# Antibody Fv replacements against a bacterial ATPase/histidine kinase/DNA gyrase B/HSP90 domain protein

Target sequence: MEQLGERIGLSRVQLYRKTKTLCGYSPNELLRATRLKRAASLLASTEKTIAEITYEVGFSSPSYFTKCYKEFFGENPANFLKRKNENTGL

Starting Fv, numbered sequentially along each chain: VH: QVQLQQPGAELVRPGASVKLSCKASGYNLDDSQMNWFKQRPDQGLEWIGRIVTYDGRTHYNQKFKDKAILTVDRSSSTAYMQLSSLTSEDSAVYYCTRRFGLGSAGRYKVYWGQGTSVTVSS VL: DVVMTQTPLSLPVSLGDQASISCRSSQTDDDDDGDFYVHWYLQKPGQSPKLLIYKNSNRASGVPDRFSGSGSGTDFTLKISRVEAEDLGVYFCSQDYNTDETFGGGTKLEIK

Predicted complex (target, then binder):
Amino acid sequence: MEQLGERIGLSRVQLYRKTKTLCGYSPNELLRATRLKRAASLLASTEKTIAEITYEVGFSSPSYFTKCYKEFFGENPANFLKRKNENTGL
Amino acid sequence: QVQLQQPGAELVRPGASVKLSCKASGYNLDDSQMNWFKQRPDQGLEWIGRIVTYDGRTHYNQKFKDKAILTVDRSSSTAYMQLSSLTSEDSAVYYCTRRFGLGSAGRYKVYWGQGTSVTVSS
Amino acid sequence: DVVMTQTPLSLPVSLGDQASISCRSSQTDDDDDGDFYVHWYLQKPGQSPKLLIYKNSNRASGVPDRFSGSGSGTDFTLKISRVEAEDLGVYFCSQDYNTDETFGGGTKLEIK
Repeated sequence: MEQLGERIGLSRVQLYRKTKTLCGYSPNELLRATRLKRAASLLASTEKTIAEITYEVGFSSPSYFTKCYKEFFGENPANFLKRKNENTGL
Repeated sequence: QVQLQQPGAELVRPGASVKLSCKASGYNLDDSQMNWFKQRPDQGLEWIGRIVTYDGRTHYNQKFKDKAILTVDRSSSTAYMQLSSLTSEDSAVYYCTRRFGLGSAGRYKVYWGQGTSVTVSS
Repeated sequence: DVVMTQTPLSLPVSLGDQASISCRSSQTDDDDDGDFYVHWYLQKPGQSPKLLIYKNSNRASGVPDRFSGSGSGTDFTLKISRVEAEDLGVYFCSQDYNTDETFGGGTKLEIK
């Protein structure tokens, strides 16, 4: 796990409080949100599989990725792909 | 503390459109799921749709697909719902809600606006 | 569409009673992720709904432990171990297993 606080000289507690104050997320939650946003970009712009995207963005399993994706975006990645293909006529 | 500010009431004529606002205070709307609900006393709560503020993707209840359009203005932290071709069946209280996409214990921190009462009458 | 059937429609109680509200879903989880995406809300008169229980059994922040949710498959229950005056109002269950969220018809918890 990235240790952002060590890179910029903040204690782990200070970093946690600062990120919560500025954006309402902990550092770990920010990392996960960043990974999910990148995954959404890859789902939209490439033909990579869910499994390929899972590992490319740093998740350890497709099932955990799918759960996190659904909680963040309100739909699982497979449903997004179905809508994407319907909208493009494919 | 997150608060969602909605106008209290809108009076509109049949056939017109109305654009309801939902302004967030506290945190910006980035990484939020904004949901909209319709409540009539005799028909309970109905989910209208959702907009994800990060990329603007929308998902609509099929019943409202041709009735509602959801948008967000991230710079003003305001979500909008436009209702078109209004009839008396559209008279209701309309709530917006905010769900954070992620959060520690708070991924199910759901914040409700106070609702806008829309009355459609001639 | 997933239909949430909620019973009873009205639940008269005395303060201090236990209350139990049922919710039945017309279909089960189609994601196979092991979670139950059934939620419970309380709406007090003149107020917007407030989330009490999410994903079957998790209490939302600030919700007293006298509220508990349970269930599996299609049958879900909200229990209030000792009803207080602040608990009165209309309770809704909902589900959002897929992209559409649907609500039960509501249960009015009121004093006898």

All structures and binding effects here were computed, not measured.

## 1. Heavy R99H/F100D

In heavy CDR-H3, Arg99 had no steady target contact and Phe100 only grazed the target's Tyr25. The pair gave a large predicted gain and became the running best.

Asp100 hydrogen-bonded to Tyr25 and packed against it, while His99 brushed the target's Glu71. Light Tyr37 also traded packing on the target's Lys70 for a hydrogen bond to Glu71. A carboxylate plausibly suited Tyr25 better than a loose ring, though neither replacement was tried alone.

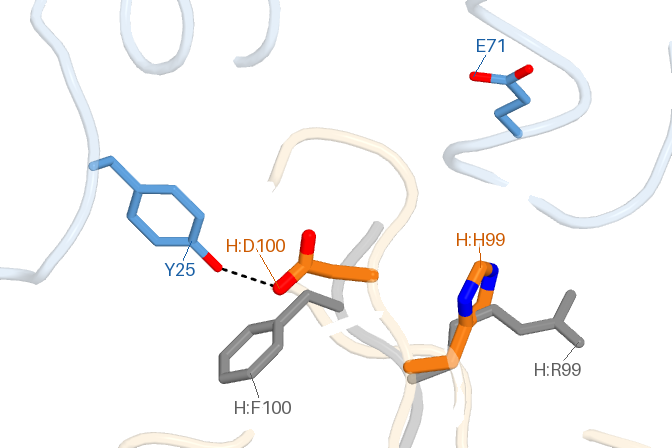
Heavy R99H/F100D near target Tyr25 and Glu71, with old side chains gray, new ones orange and target residues blue. Throughout, dashed lines are the polar contacts of just the one model drawn; the text goes by what most predictions agree on, which may be fewer bonds.

## 2. Heavy R57L/H99R

Heavy Arg57, in CDR-H2, hydrogen-bonded to the target's Tyr69, packed on Phe73 and formed a salt bridge with Glu75, despite the like charge of Arg83 nearby. Heavy His99 lightly touched Glu71. This candidate was predicted to bind far worse than the running best.

Leu57 only packed on the target's Phe80, and the restored Arg99 again found no partner. Losing Arg57's polar contacts was a likely cost, but the reversion may have contributed.

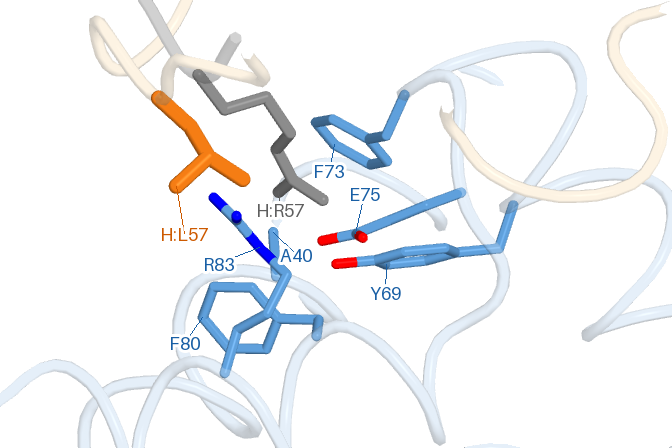
Heavy R57L with target Tyr69, Phe73, Glu75, Phe80 and Arg83.

## 3. Heavy S104E, light Y37F

Heavy Ser104, in CDR-H3, grazed the target's Glu29, and light Tyr37, in CDR-L1, hydrogen-bonded to Glu71. The result was a large predicted loss.

No reliable binding pose emerged. Glu104 may have been repelled by Glu29, and Phe37 lacked the hydroxyl for the hydrogen bond, but these effects could not be separated.

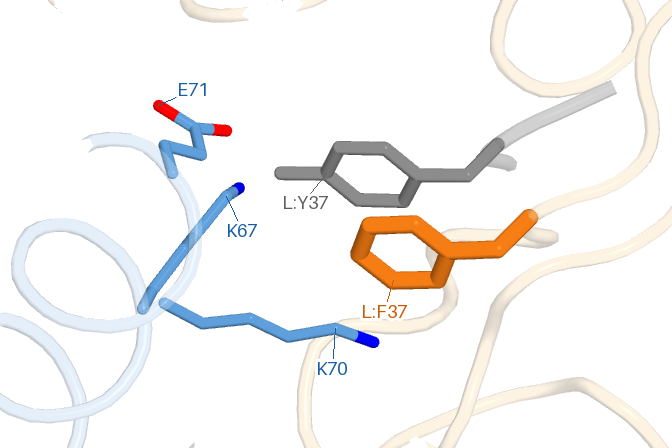
Light Y37F with target Lys67, Lys70 and Glu71.

## 4. Heavy Y54E/R57V

Heavy Tyr54, in CDR-H2, lay against the target's Lys37 and Phe73, while heavy Arg57 engaged Tyr69, Phe73 and Glu75. Predicted binding fell sharply.

The complex could not be placed with confidence. The pair removed an aromatic ring and a long cationic side chain from around Phe73, probably costing both packing and the salt bridge.

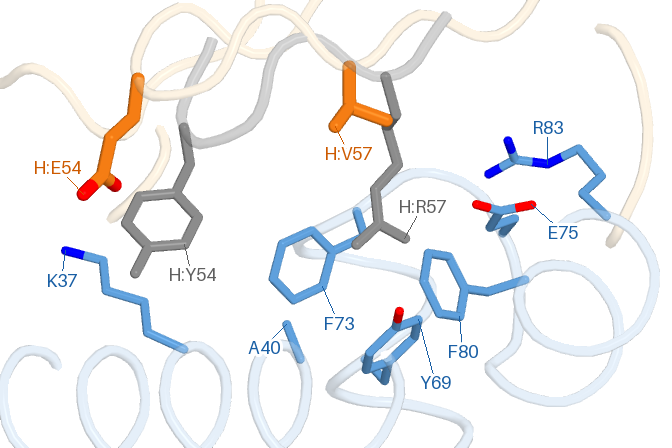
Heavy Y54E/R57V laid onto the earlier pose, with target Lys37, Tyr69, Phe73 and Glu75.

## 5. Heavy Q33E/D55S

Heavy Gln33, in CDR-H1, hydrogen-bonded to the backbone of the target's Glu71 and Phe72. Heavy Asp55, in CDR-H2, skimmed Phe73. The candidate was predicted to bind much worse.

Its pose was uncertain. Glutamine can donate hydrogen bonds to backbone carbonyls and charged glutamate cannot, making Q33E a reasonable suspect, although D55S came with it.

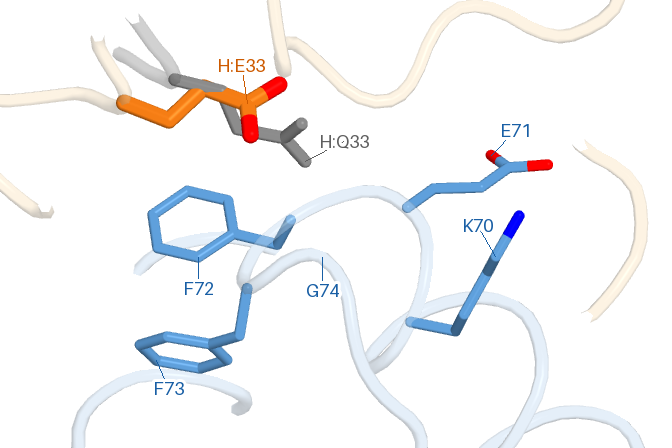
Heavy Q33E laid onto the earlier pose, with target Glu71 and Phe72.

## 6. Heavy Q33R, light Y97I

Heavy Gln33 bonded to the target backbone at Glu71 and Phe72, and light Tyr97, in CDR-L3, bonded to Lys70 through its own backbone. A predicted loss followed.

Ile97 kept that backbone bond. Arg33 kept the Glu71 bond and packed on Phe72 and Phe73, but the Phe72 bond vanished, as did heavy Tyr54's packing on Phe73. Arginine could still donate hydrogen bonds but was perhaps too bulky.

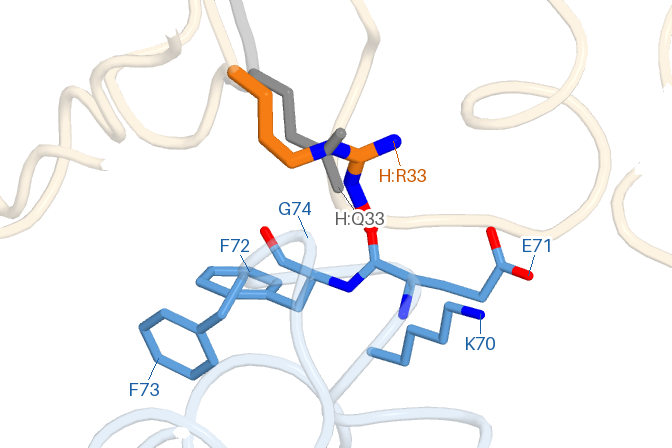
Heavy Q33R with target Glu71, Phe72 and Phe73.

## 7. Heavy D55W/L102G

Heavy Asp55 had slight contact with the target's Phe73. Heavy Leu102, in CDR-H3, nestled against Tyr25, Ala33 and Phe72, with a backbone hydrogen bond to Arg32. Together the replacements caused a large predicted loss.

Trp55 packed on Ala40 and Phe73, but heavy Arg57 lost hold of Tyr69 and Phe73, and Gly102 hardly touched the target. Glycine probably left a hydrophobic patch uncovered, while tryptophan may have crowded Arg57.

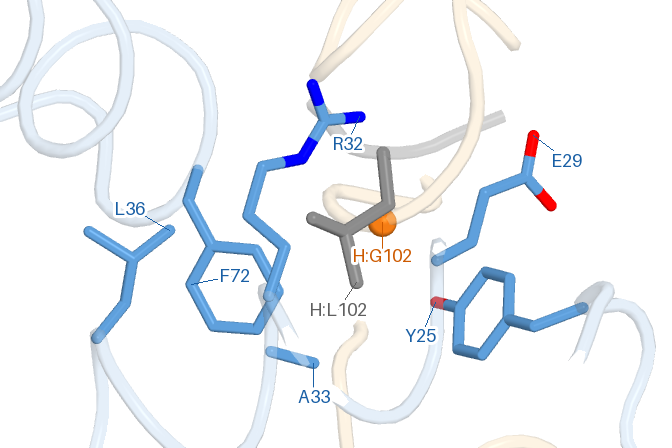
Heavy L102G with target Tyr25, Arg32, Ala33 and Phe72.

## 8. Heavy H99Y/D100L

Heavy His99 brushed the target's Glu71, and heavy Asp100 packed on and hydrogen-bonded to Tyr25. This pair was predicted to bind far worse.

No dependable pose was found. Leucine's side chain could not accept a hydrogen bond from Tyr25, and tyrosine may have been too large at heavy 99.

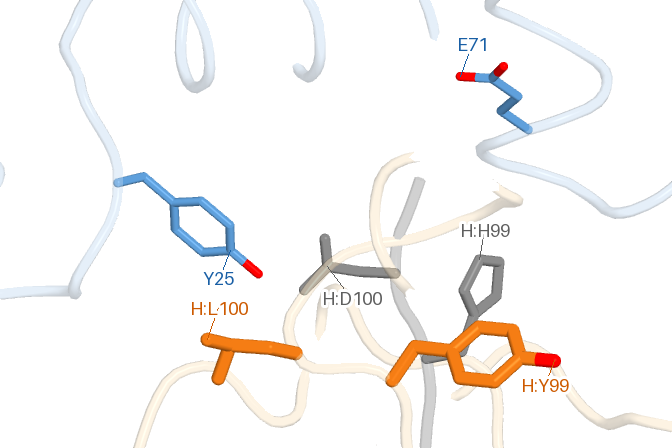
Heavy H99Y/D100L laid onto the earlier pose, with target Tyr25 and Glu71.

## 9. Heavy Q33D

This replacement changed only heavy Gln33, the partner of the target's Glu71 and Phe72 backbone. The predicted loss was large.

As with Glu33, the pose was unresolved, and this time the position was isolated. Aspartate was shorter, lacked a donor and would have put negative charge near Glu71, all plausible disadvantages.

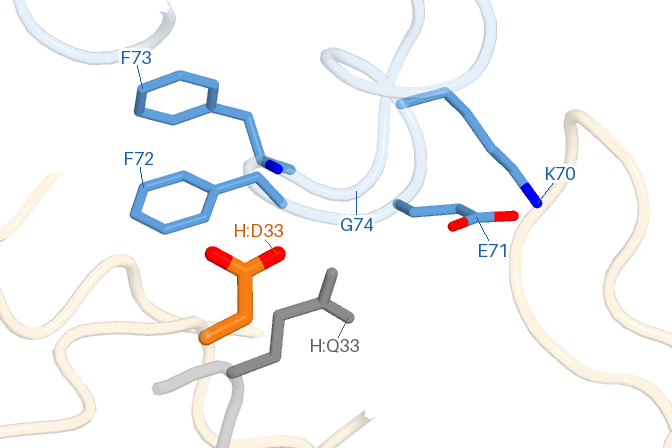
Heavy Q33D laid onto the earlier pose, with target Glu71 and Phe72.

## 10. Light N98W

Light Asn98, in CDR-L3, made glancing contact with the target's Lys70. Predicted binding stayed about the same, and the running best stood.

Trp98 touched Lys70 just as lightly, and heavy Gln33 lost its Phe72 backbone bond. The position apparently had room for a large ring but little for it to grip.

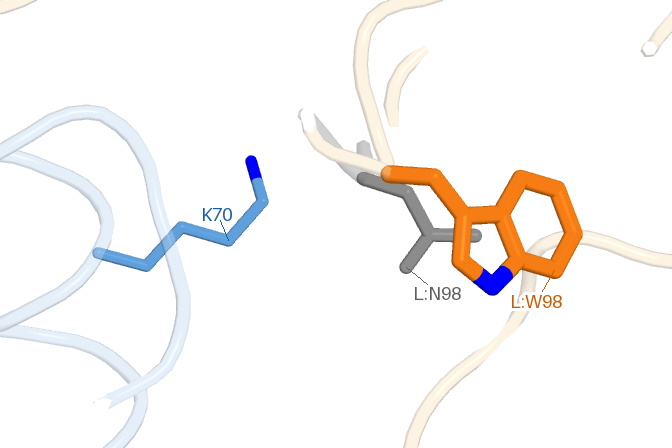
Light N98W with target Lys70.

## 11. Heavy V52M

Heavy Val52, in CDR-H2, rested on the target's Phe73. With methionine there, the design was predicted to bind far worse.

Met52 reached both Phe72 and Phe73, but heavy Tyr54 lost its Phe73 packing and heavy Arg57 its salt bridge to Glu75. The longer side chain seems to have displaced useful neighbors.

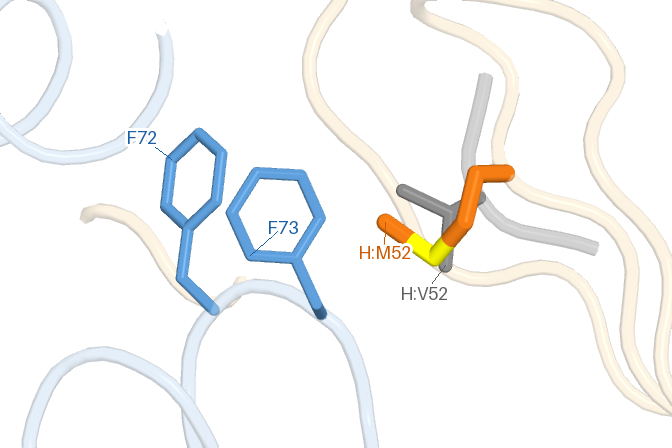
Heavy V52M with target Phe72 and Phe73.

## 12. Light D96H

Light Asp96, in CDR-L3, scarcely reached the target's Lys70. Its replacement brought a predicted gain and became the running best.

His96 packed on Lys70 and Gly74 and hydrogen-bonded to the Gly74 backbone. Heavy Tyr108 gained packing on Glu71 and light Tyr37 on Lys70, although the bonds from heavy Gln33 to Phe72 and light Tyr97 to Lys70 disappeared. Histidine's flat, hydrogen-bonding ring likely suited the exposed backbone at glycine.

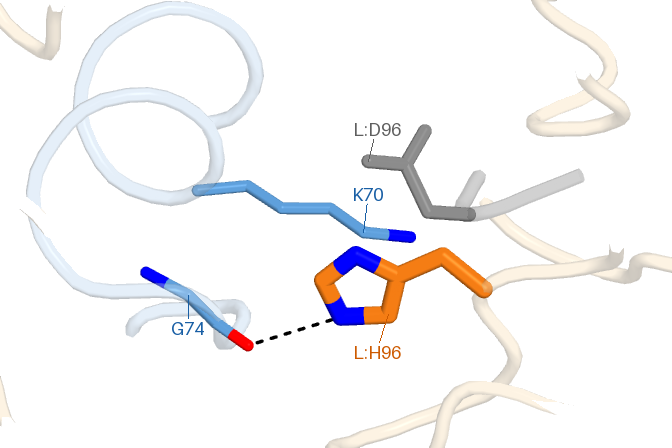
Light D96H with target Lys70 and Gly74.

## 13. Heavy T58L, light Y37D

Heavy Thr58, in CDR-H2, had no lasting target contact, while light Tyr37 now packed on the target's Lys70. The candidate was predicted to bind better, and both replacements were carried forward.

Asp37 formed a salt bridge with Lys70, and Leu58 stayed out of contact. Heavy His99 now packed on and hydrogen-bonded to Glu71, and heavy Gln33 bonded to the Lys70 backbone. Charge pairing was the likeliest explanation, though an indirect effect of Leu58 remained possible.

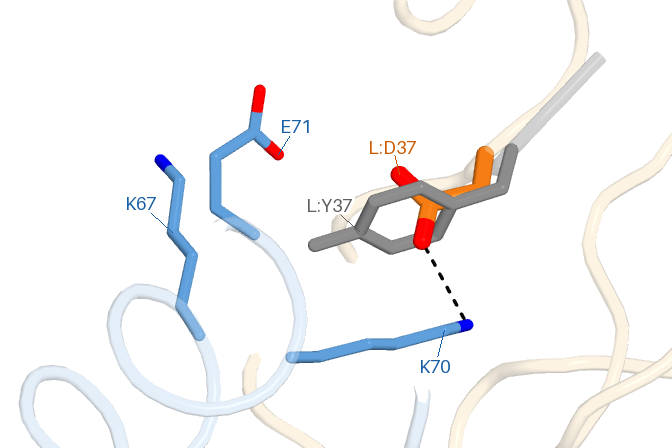
Light Y37D with target Lys67, Lys70 and Glu71.

## 14. Heavy H99T, light H96D

Heavy His99 engaged the target's Glu71, and light His96 engaged Lys70 and Gly74. Replacing both produced a large predicted loss.

Thr99 made no steady contact, and Asp96 retained only a bond to Lys70 through its backbone. Heavy His59 also lost its contacts with Gly74 and Glu75. The smaller side chains probably could not fill the histidines' roles, consistent with the earlier predicted gain from light D96H.

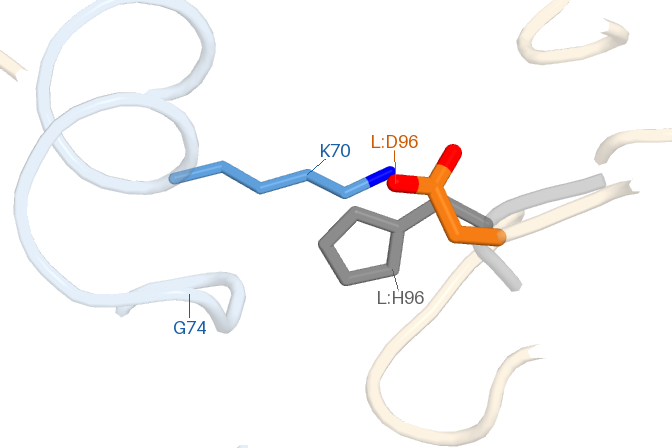
Light H96D with target Lys70 and Gly74.

## 15. Heavy G101V/L102I

In CDR-H3, heavy Gly101 skimmed the target's Glu71 and Phe72, and heavy Leu102 packed on Tyr25, Ala33 and Phe72. Predicted binding was essentially unchanged, and the pair was not kept.

Val101 packed on Phe72. Ile102 preserved leucine's packing, added Glu29 and bonded to Arg32 through its backbone. However, heavy His99 lost its Glu71 hydrogen bond and heavy Asp31 its Phe72 packing, so the changes may have canceled out.

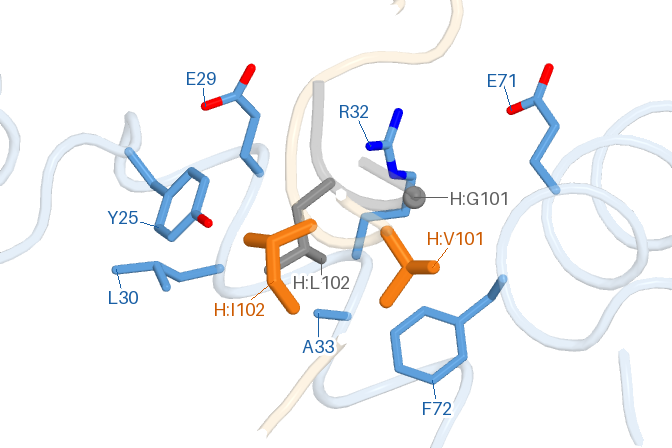
Heavy G101V/L102I with target Tyr25, Glu29, Ala33 and Phe72.

## 16. Heavy H59R/L102E

Heavy His59, in CDR-H2, packed on the target's Gly74 and Glu75 and hydrogen-bonded to Glu75. Heavy Leu102 covered Tyr25, Ala33 and Phe72. This candidate showed a large predicted loss.

The pose shifted. Arg59 found no steady partner, Glu102 made only a backbone bond to Arg32, and heavy His99 lost Glu71. A charge was probably ill suited to the hydrophobic patch, though Arg59 may have shared responsibility.

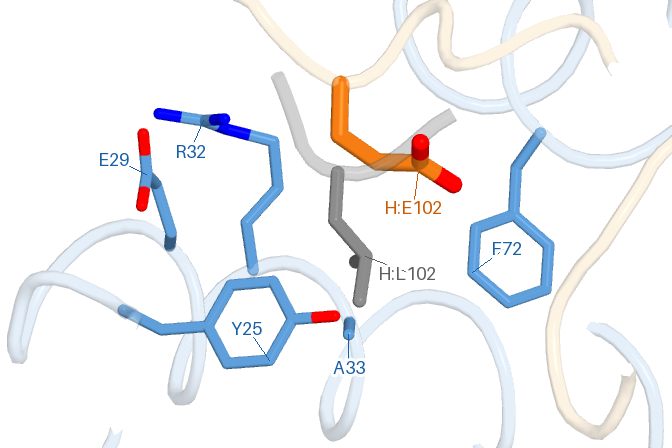
Heavy L102E with target Tyr25, Arg32, Ala33 and Phe72.

## 17. Light D32N

Light Asp32, in CDR-L1, had no persistent target contact. The replacement made little predicted difference and was not retained.

Asn32 also stayed clear of the target, although light Thr99 gained packing on Glu75. The charge at light 32 appeared unimportant.

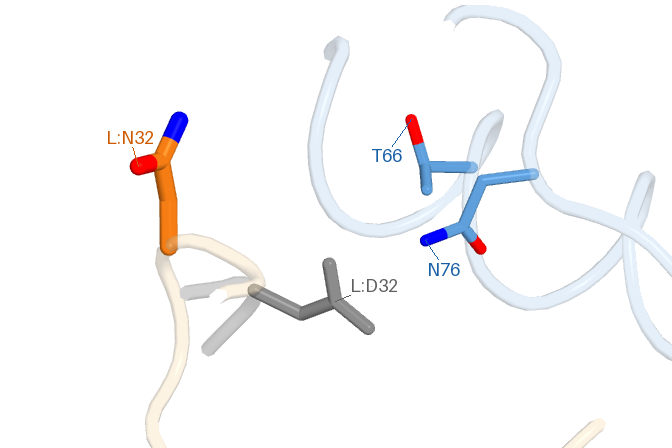
Light D32N with target Thr66 and Asn76.

## 18. Heavy R57Y/H59Y

Heavy Arg57 engaged the target's Tyr69, Phe73 and Glu75, and heavy His59 engaged Gly74 and Glu75. The double tyrosine candidate was predicted to bind much worse.

Tyr57 packed on Phe80 and hydrogen-bonded to Arg83, while Tyr59 kept Glu75 but not Gly74. Heavy Tyr54 lost its packing on Phe72 and Phe73. Removing the like charge near Arg83 apparently did not compensate for the lost salt bridge and packing.

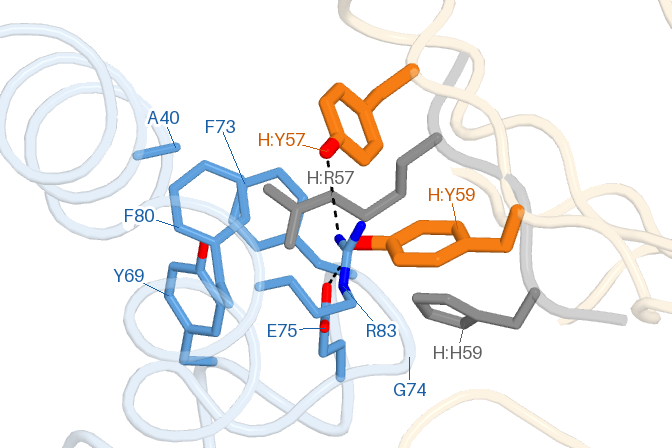
Heavy R57Y/H59Y with target Tyr69, Phe73, Gly74, Glu75, Phe80 and Arg83.

## The best design and what the predictions favored

Candidate 13 was the best overall, carrying heavy T58L/R99H/F100D and light Y37D/D96H. It had a confidently modeled interface and was predicted to bind far better than the starting Fv.

Final sequence: VH: QVQLQQPGAELVRPGASVKLSCKASGYNLDDSQMNWFKQRPDQGLEWIGRIVTYDGRLHYNQKFKDKAILTVDRSSSTAYMQLSSLTSEDSAVYYCTRHDGLGSAGRYKVYWGQGTSVTVSS VL: DVVMTQTPLSLPVSLGDQASISCRSSQTDDDDDGDFDVHWYLQKPGQSPKLLIYKNSNRASGVPDRFSGSGSGTDFTLKISRVEAEDLGVYFCSQHYNTDETFGGGTKLEIK

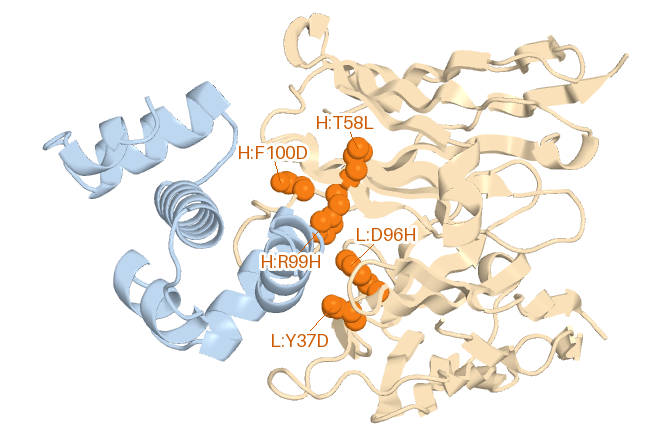
The final complex, with the target pale blue, the binder pale orange and side chains that differ from the start as orange spheres.

The predictions favored close packing on the target's aromatic residues. That meant a branched hydrophobic side chain, leucine or isoleucine, at heavy 102 against Tyr25, Ala33 and Phe72, and compact heavy Val52 beside aromatic heavy Tyr54 on Phe73.

They also favored precise polar partners along the target's Lys70 to Glu75 stretch: neutral heavy Gln33 for the backbone, and histidines at heavy 99 for Glu71, light 96 for Gly74 and heavy 59 for Glu75. Heavy Asp100 supplied an acceptor for Tyr25. Salt bridges joined heavy Asp31 to Lys37, light Asp35 to Lys67, light Asp37 to Lys70, light Lys55 to Glu71 and heavy Arg57 to Glu75. Light 32 and 98 tolerated the replacements tried.

The clearest things to avoid were an acid at heavy 33 and the longer methionine at heavy 52. On evidence from paired replacements only, the predictions also disfavored giving up heavy Arg57 or putting glycine or glutamate at heavy 102.